Designing an antibody against the biotin carboxyl carrier protein of Chlamydia muridarum

The target is the biotinyl-binding domain of this acetyl-CoA carboxylase subunit: GDFIVSPLVGTFYGAPSPESPAFVKPGDIVSEDTVVCIVEAMKVMNEVKAGMAGRVEEVLITNGDPVQFGSKLFRIV

The starting binder is an antibody Fv: VH: EVQLVQSGAEVKKPGESLKISCKGSGYNFTGFSIGWVRQMPGKGLEWMGMIVLSNSNPYYSEKFKVQVTISADKSISTAYLQWSSLKASDTAMYYCARKKSQYSYPYAYWGQGTLVTVSS VL: DIVMTQTPLSLSVTPGQPASISCRSSQSLLNIYGRNLLHWYLQKPGQSPQLLIYEASKRASGVPDRFSGSGSGTDFTLKISRVEAEDVGVYYCMQSVYTPRTFGQGTKVEIK

Here is the predicted structure of the unmutated complex.
């Protein structure tokens, strides 16, 4: 399957707030403009969009974990 | 139940290689990162680094970046901490740890520790 | 790296009396959600560390309510309302907002 990857170096956050459900979970359908996570860099929140259409099959990263350019975040089928 | 079981204590000489292990069970191993923490005799806890299991990417504290290698074998749900050439200063207790949940922050599950003694 | 400073480094307490431990960080530990990513651990003699308090003030599962945490930003406090013999050990604060994660030096708590 295809992967949604991090476009920048930072810290992964899977929800818009700590009390909110995750942006996406396994089974969810995404489109190119669907926000799937936040990557925080230098205290700036950066919304990451799916950039492709498909179904989220797996979440590959957890809240507070570091990411690099190209780090795999979600698997899409 | 979530468990992290580490390999047994090691007595080694300076210059020898060593690979210690942390086996996770009771959860989806690839869904979490595993952190490594050192405790030198009589000293405090030091975060060494972690591995994000989903992509097998390790991340290191600058202090440990050249000294150790963090890796994993997903097929047997095991993370590793490895030295190519041990020094006496590597004598310490080594713990592995996993976060409380996928969307939480603290380490909540700890291995029992692996004591590594390096002496001539 | 974020420096975490604990005070005191050692504490001798009469059983049943309160204890208080301070942790100060070199930078704010608020994450993008406004959560304080400061956690407290107890390492009893001969044991692995155990989580006591997470996100400054939330008690971990199974932790007695005599343990409480407070603080925000850079200054945090762990309180034990009535110290018991089983509370002996070394207490560590840890931050998880930045990589690398860092611990305080530890506070050894003993019974008088």
């Amino acid at each position: 399957g295809d992967f949604i990857v991090s476009p920048l170096v930072g810290t992964f956050y899977g929800a818009p707030s700590p009390e909110s459900p995750a942006f996406v979970k396994p089974g969810d359908i995404v489109s190119e403009d669907t926000v799937v996570c936040i990557v925080e860099a230098m205290k700036v929140m950066n919304e990451v969009k799916a950039g492709m259409a498909g179904r989220v099959e797996e979440v590959l990263i957890t809240n507070g974990d570091p990411v690099q350019f190209g780090s795999k975040l979600f698997r899409i089928v | 139940e979530v468990q992290l079981v580490q390999s047994g204590a090691e007595v080694k000489k300076p210059g020898e290689s060593l690979k210690i292990s942390c086996k996770g069970s009771g959860y989806n191993f690839t869904g979490f990162s595993i952190g490594w923490v050192r405790q030198m005799p009589g000293k405090g806890l030091e975060w060494m680094g972690m591995i994000v299991l989903s992509n097998s990417n390790p991340y290191y504290s600058e202090k440990f970046k050249v000294q150790v290698t963090i890796s994993a074998d997903k097929s047997i749900s095991t993370a590793y901490l490895q030295w190519s050439s041990l020094k006496a200063s590597d004598t310490a207790m080594y713990y592995c740890a996993r976060k409380k949940s996928q969307y939480s922050y603290p380490y909540a599950y700890w291995g029992q520790g692996t004591l590594v003694t390096v002496s001539s | 790296d974020i420096v975490m400073t604990q005070t005191p480094l050692s504490l001798s307490v009469t059983p049943g009396q309160p204890a208080s431990i301070s942790c100060r960080s070199s930078q704010s530990l608020l994450n993008i959600y406004g959560r304080n990513l400061l956690h407290w651990y107890l390492q009893k003699p001969g044991q692995s560390p155990q989580l006591l308090i997470y996100e400054a003030s939330k008690r971990a599962s199974g932790v007695p309510d005599r343990f409480s945490g407070s603080g925000s930003g850079t200054d945090f406090t762990l309180k034990i309302s009535r110290v018991e013999a089983e509370d002996v050990g070394v207490y560590y604060c840890m931050q998880s907002v930045y990589t690398p994660r860092t611990f305080g030096q530890g506070t050894k708590v003993e019974i008088k």

The heavy chain meets the target's strands and loops from L60 to Q68. The light chain covers target Y13 and the A15 to P18 loop, along with I38, E40 and M45. Numbering is sequential along each chain. All structures and binding outcomes here come from computation, not measurement. Each variant is compared with the working design, the best so far, and its changes are carried forward only where stated.

Problem: What does heavy-chain Q to I at position 102, in CDR-H3, do?

Solution: Predicted binding is about the same. The glutamine rests against target T62, and its backbone hydrogen bonds to that of target N63. The isoleucine cannot be placed reliably, so its contacts are unknown.

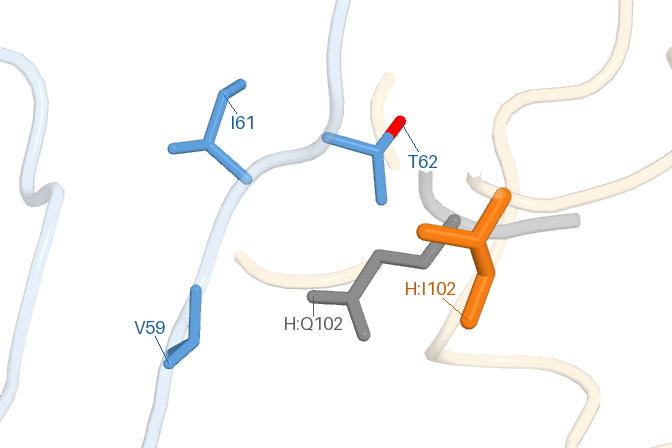
Heavy-chain Q (gray) to I (orange) at position 102, with target V59, I61 and T62 (blue). In every panel, a dashed line is a polar contact in that particular model; the text goes by what most predictions agree on, which may be fewer bonds.

Problem: How does heavy-chain Y to L at position 103 fare?

Solution: It is predicted to impair binding. The tyrosine only grazes target N63 and the leucine's placement is uncertain, so the contacts do not explain the loss.

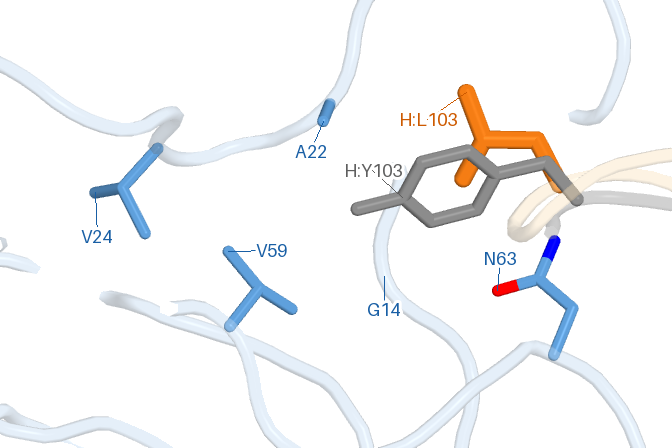
Heavy-chain Y to L at position 103, with target G14, A22, V24, V59 and N63.

Problem: What if heavy-chain Y to N at position 103 joins two light-chain CDR-L1 changes, Y to W at position 33 and R to L at position 35?

Solution: Predicted binding is stronger, and this becomes the working design. The asparagine hydrogen bonds to target N63. The broader tryptophan ring keeps the tyrosine's contacts with target Y13 and A15 to P18 and also reaches N63, while the hydrogen bond to the target backbone shifts from A15 to P16. The leucine gives up a salt bridge to target E19 but stays against nonpolar P18. No change can be credited alone.

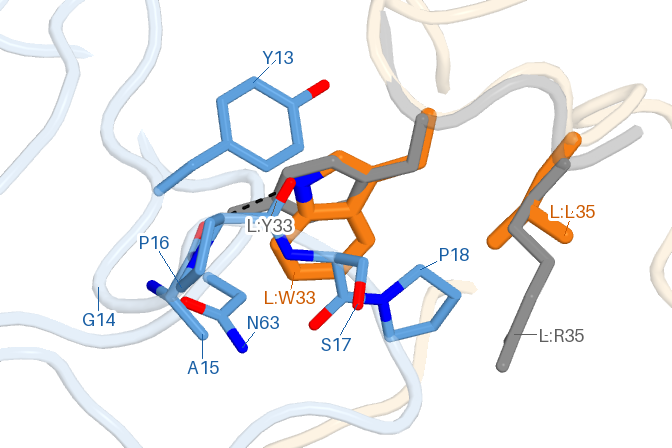
Light-chain Y to W at position 33 and R to L at position 35, with target Y13 to P18 and N63.

Problem: In heavy-chain CDR-H2, what follows from S to V at position 54, N to S at position 57 and Y to I at position 59?

Solution: The variant probably scores below the working design. Positions 54 and 59 lose their hydroxyls and their hydrogen bonds to the target backbone at L60 and P66. The isoleucine also misses target V67 and Q68, and position 57 no longer brushes S71. These losses may outweigh a new hydrogen bond from light-chain Y98 to target K43.

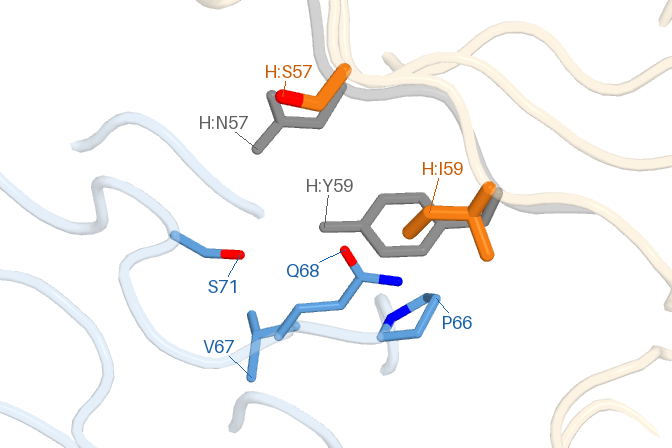
Heavy-chain Y to I at position 59 and N to S at position 57, with target P66, V67, Q68 and S71.

Problem: What about heavy-chain V to R at position 52 and Y to Q at position 105, with light-chain W to H at position 33?

Solution: This variant is predicted to bind far worse. Beforehand, the valine sits on target I61 and D65, the tyrosine on G64, and the tryptophan across Y13 and the A15 to P18 loop. The more polar replacements cannot be positioned with confidence, so lost nonpolar packing is only a possible cause.

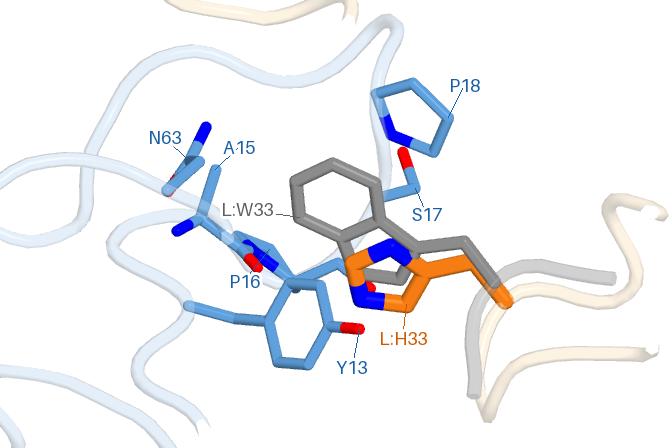
Light-chain W to H at position 33, with target Y13, A15 to P18 and N63.

Problem: What is the effect of heavy-chain S to G at position 54?

Solution: Predicted binding is far stronger, and the change is kept. Serine presses against target L60 and hydrogen bonds to its backbone, whereas glycine hardly reaches it. Elsewhere, light-chain Y98 gains a hydrogen bond to target K43. Having no side chain, glycine may relieve crowding or let the loop settle more comfortably.

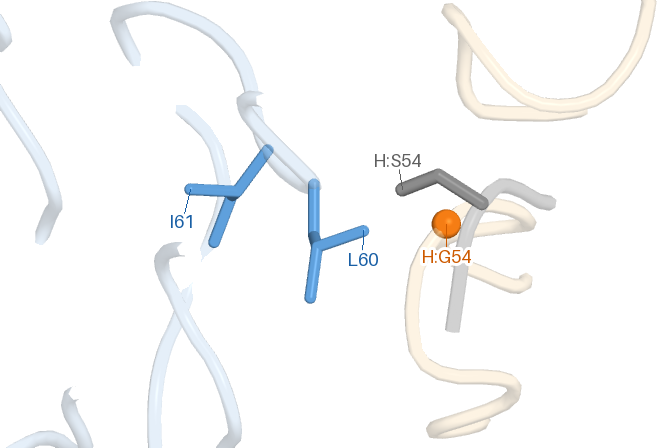
Heavy-chain S to G at position 54, with target L60 and I61.

Problem: How does heavy-chain Q to F at position 102 fare alongside light-chain N to L at position 31 and Y to D at position 98?

Solution: The variant scores far below the working design. Phenylalanine reaches target V59 as well as T62, but the light-chain replacements lose hydrogen bonds to target Y13 and K43. Light-chain I32 also loses its packing against target Y13 and E40, suggesting a loosened light-chain fit.

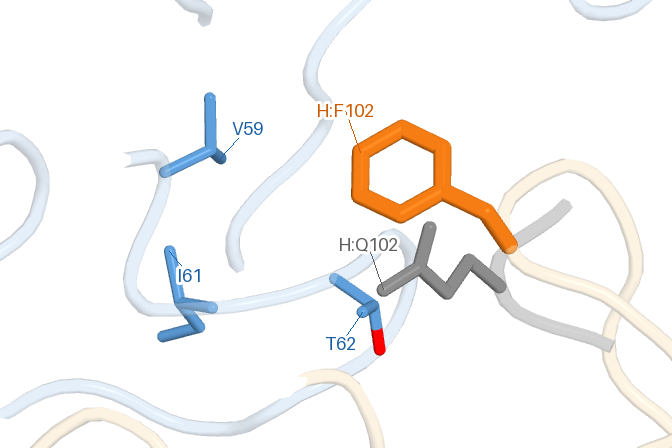
Heavy-chain Q to F at position 102, with target V59, I61 and T62.

Problem: What does heavy-chain S to D at position 104 do?

Solution: It scores about level with the working design. Serine only skims target N63, and aspartate finds no lasting partner for its charge on the target.

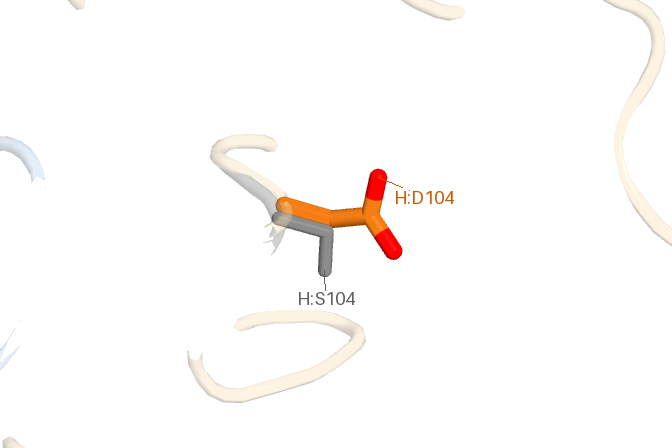
Heavy-chain S to D at position 104, with no target residue close enough to draw.

Problem: What happens with heavy-chain V to F at position 52?

Solution: The change is computed to be highly unfavorable. The ring keeps valine's contacts with target I61 and D65 and adds P66. However, heavy-chain N57 and Y59 lose hydrogen bonds to target S71 and the P66 backbone, and heavy-chain N55 stops packing against target K72. The bulky ring probably displaces its neighbors.

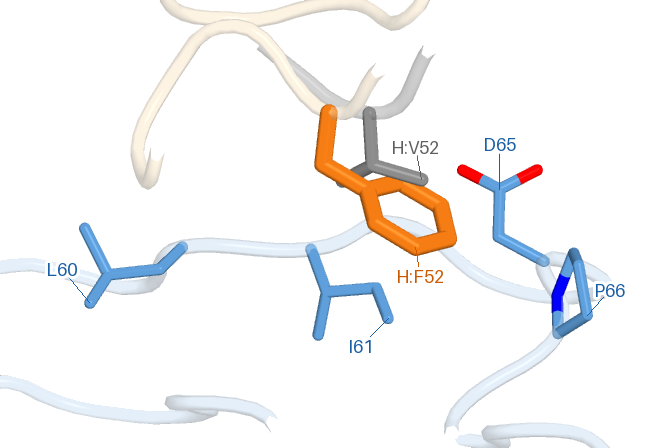
Heavy-chain V to F at position 52, with target L60, I61, D65 and P66.

Problem: What happens with heavy-chain V to I at position 52?

Solution: Predicted binding hardly moves. Isoleucine also adds contact with target P66, but the neighboring hydrogen bonds survive. There seems to be room for one more carbon, though not for a ring.

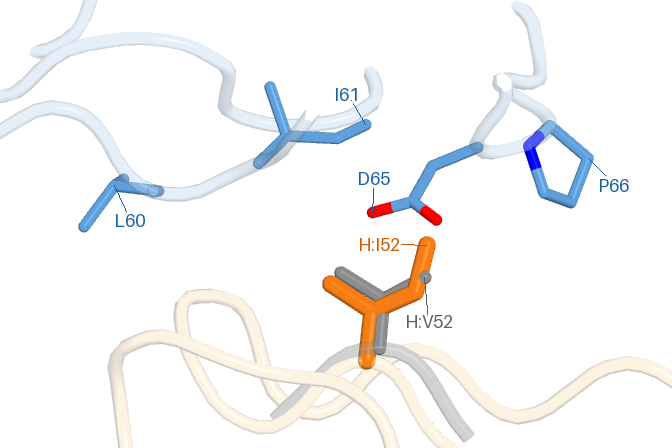
Heavy-chain V to I at position 52, with target L60, I61, D65 and P66.

Problem: How does heavy-chain K to A at position 100, in CDR-H3, fare?

Solution: It scores slightly above the working design and is carried forward. Neither residue touches the target consistently, so contacts do not explain the gain.

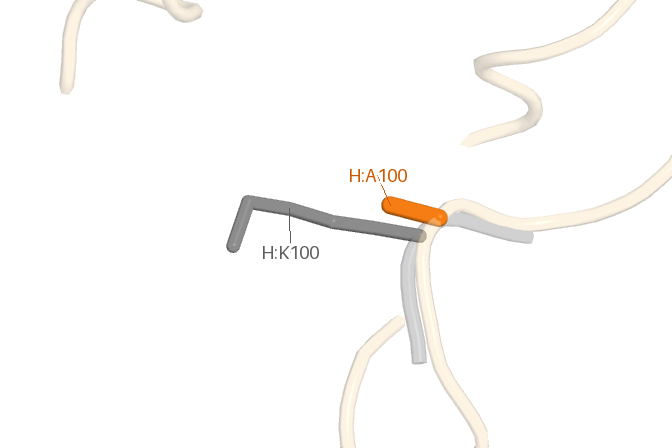
Heavy-chain K to A at position 100, with no target residue close enough to draw.

Problem: What comes of heavy-chain N to T at position 28, N to D at position 57 and S to D at position 104?

Solution: Together they are computed to be roughly neutral. The new residues at 28 and 104 make no lasting target contact, while D57 turns a faint touch on target S71 into a hydrogen bond. Target D65 gains a salt bridge with heavy-chain K99 but loses a hydrogen bond from heavy-chain S33, so gains and losses may cancel.

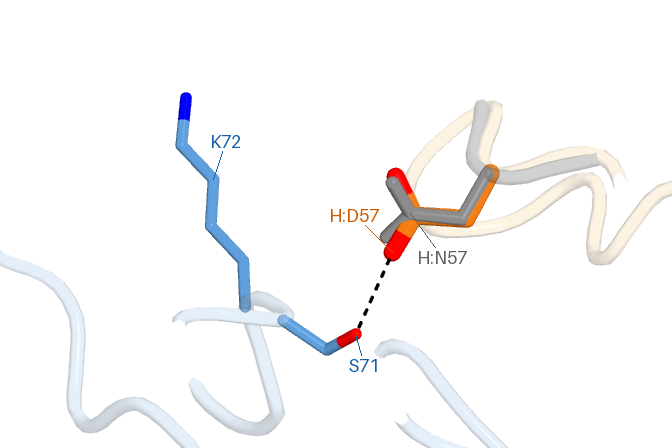
Heavy-chain N to D at position 57, with target S71 and K72.

Problem: What comes of heavy-chain V to I at position 52, N to D at position 57 and Y to F at position 105?

Solution: The combination is predicted to improve binding, and all three are kept. Isoleucine adds contact with target P66, and aspartate hydrogen bonds to S71. Phenylalanine, lacking tyrosine's hydroxyl, stays on target N63 and G64 and now meets aromatic Y13. The first two changes appear in earlier neutral variants, but the third is never tested alone, so the gain may depend on the combination.

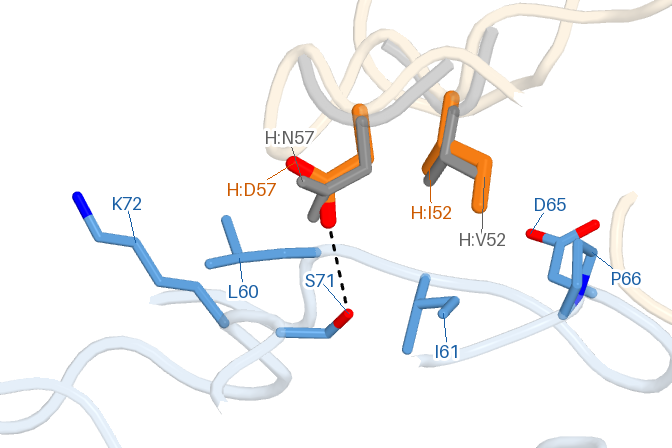
Heavy-chain V to I at position 52 and N to D at position 57, with target I61, D65, P66 and S71.

Problem: What if heavy-chain Y to L at position 59 accompanies light-chain W to S at position 33 and R to N at position 101?

Solution: Predicted binding is far weaker. Leucine retains only packing against target P66, losing Q68 and the hydrogen bonds to S71 and the P66 backbone. Serine keeps only target P18 from the tryptophan's wide footprint, and asparagine loses arginine's bond to the target G64 backbone. These side chains seem too short, and new heavy-chain hydrogen bonds elsewhere do not compensate.

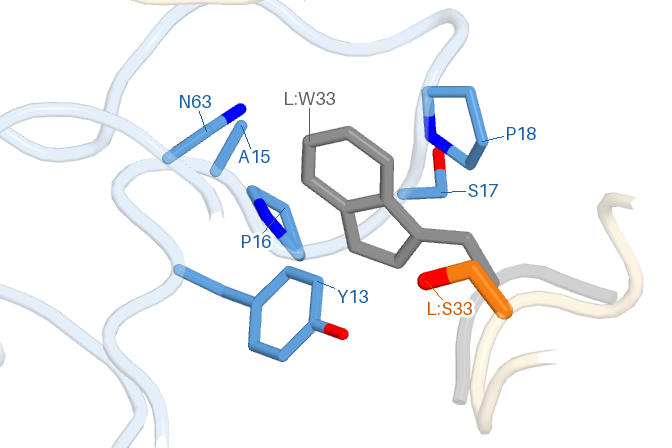
Light-chain W to S at position 33, with target Y13, A15 to P18 and N63.

Problem: What about heavy-chain Q to I at position 102 and S to N at position 104, with light-chain Y to Q at position 98?

Solution: The variant is predicted to bind slightly worse. Isoleucine stays against target T62 and adds a backbone hydrogen bond to N63, which position 104 still only brushes. Light-chain position 98 loses its bond to target K43, and light-chain W33 slips off target P16. Either loss could contribute.

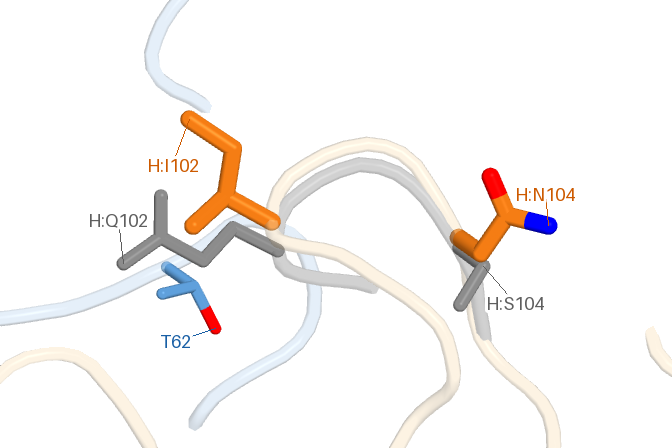
Heavy-chain Q to I at position 102 and S to N at position 104, with target T62.

Problem: What does heavy-chain T to Y at position 30, in CDR-H1, do?

Solution: It is computed to be unfavorable. Threonine grazes target E58, and the larger tyrosine merely grazes E58 and L60. Heavy-chain Y59 loses its hydrogen bond to target S71, so the cost may be indirect.

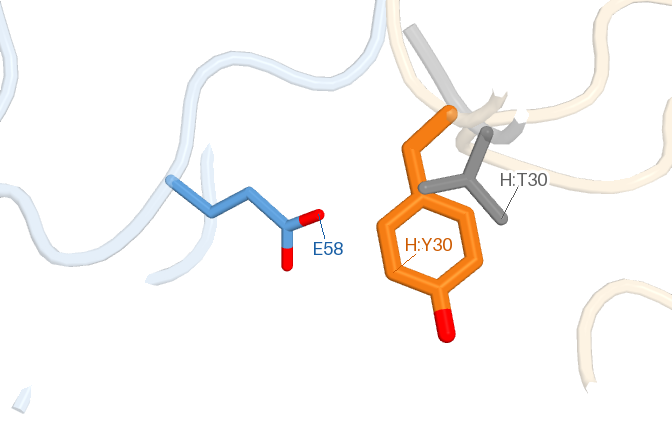
Heavy-chain T to Y at position 30, with target E58.

Problem: What is the effect of heavy-chain G to S at position 54?

Solution: Predicted binding is weaker. Serine regains its packing and backbone hydrogen bond at target L60, but heavy-chain I52 and light-chain T99 lose packing against target P66, as does heavy-chain N55 against K72. A local hydrogen bond again seems to come at the expense of the wider fit.

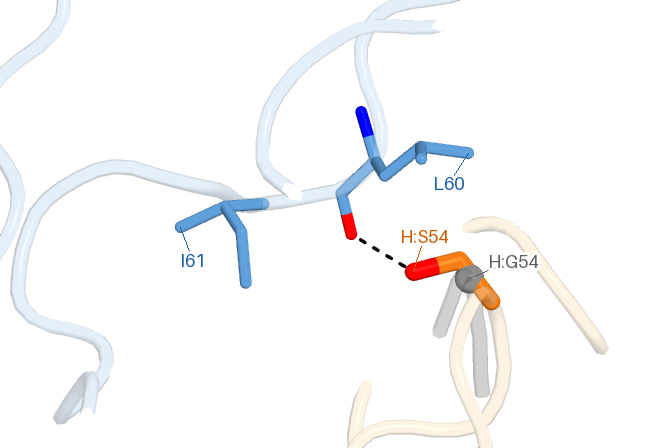
Heavy-chain G to S at position 54, with target L60 and I61.

The best design overall is predicted to bind far better than the start. Its new residues are heavy-chain I52, G54, D57, A100, N103 and F105, and light-chain W33 and L35.

Its sequence is: VH: EVQLVQSGAEVKKPGESLKISCKGSGYNFTGFSIGWVRQMPGKGLEWMGMIILGNSDPYYSEKFKVQVTISADKSISTAYLQWSSLKASDTAMYYCARKASQNSFPYAYWGQGTLVTVSS VL: DIVMTQTPLSLSVTPGQPASISCRSSQSLLNIWGLNLLHWYLQKPGQSPQLLIYEASKRASGVPDRFSGSGSGTDFTLKISRVEAEDVGVYYCMQSVYTPRTFGQGTKVEIK

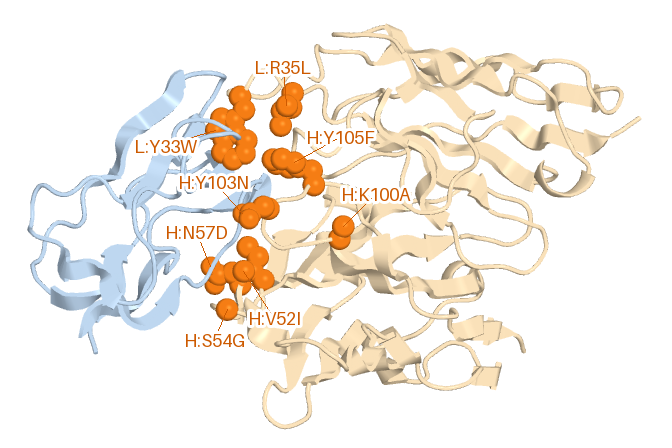
The final complex, with the target pale blue, the binder pale orange and the changed side chains as orange spheres.

On the light chain, the predictions favor a large aromatic at position 33, spread over target Y13 and the A15 to P18 loop and flanked by nonpolar I32 and L35. They also favor keeping N31, Y98 and R101, which hydrogen bond to target Y13, K43 and the G64 backbone, although these positions are changed only in combinations.

On the heavy chain, they favor glycine at 54, valine or isoleucine at 52 against target I61, and tyrosine at 59 for packing and hydrogen bonding at target P66. Polar D57 meets target S71, while K99 and N103 hydrogen bond around target T62 and N63, beside the aromatic ring at 105.

The predictions argue against bulky rings at heavy-chain positions 30 and 52, serine at 54 and leucine at 103, and against variants that shrink the main aromatic side chains. An added contact appears worthwhile only when the surrounding fit survives.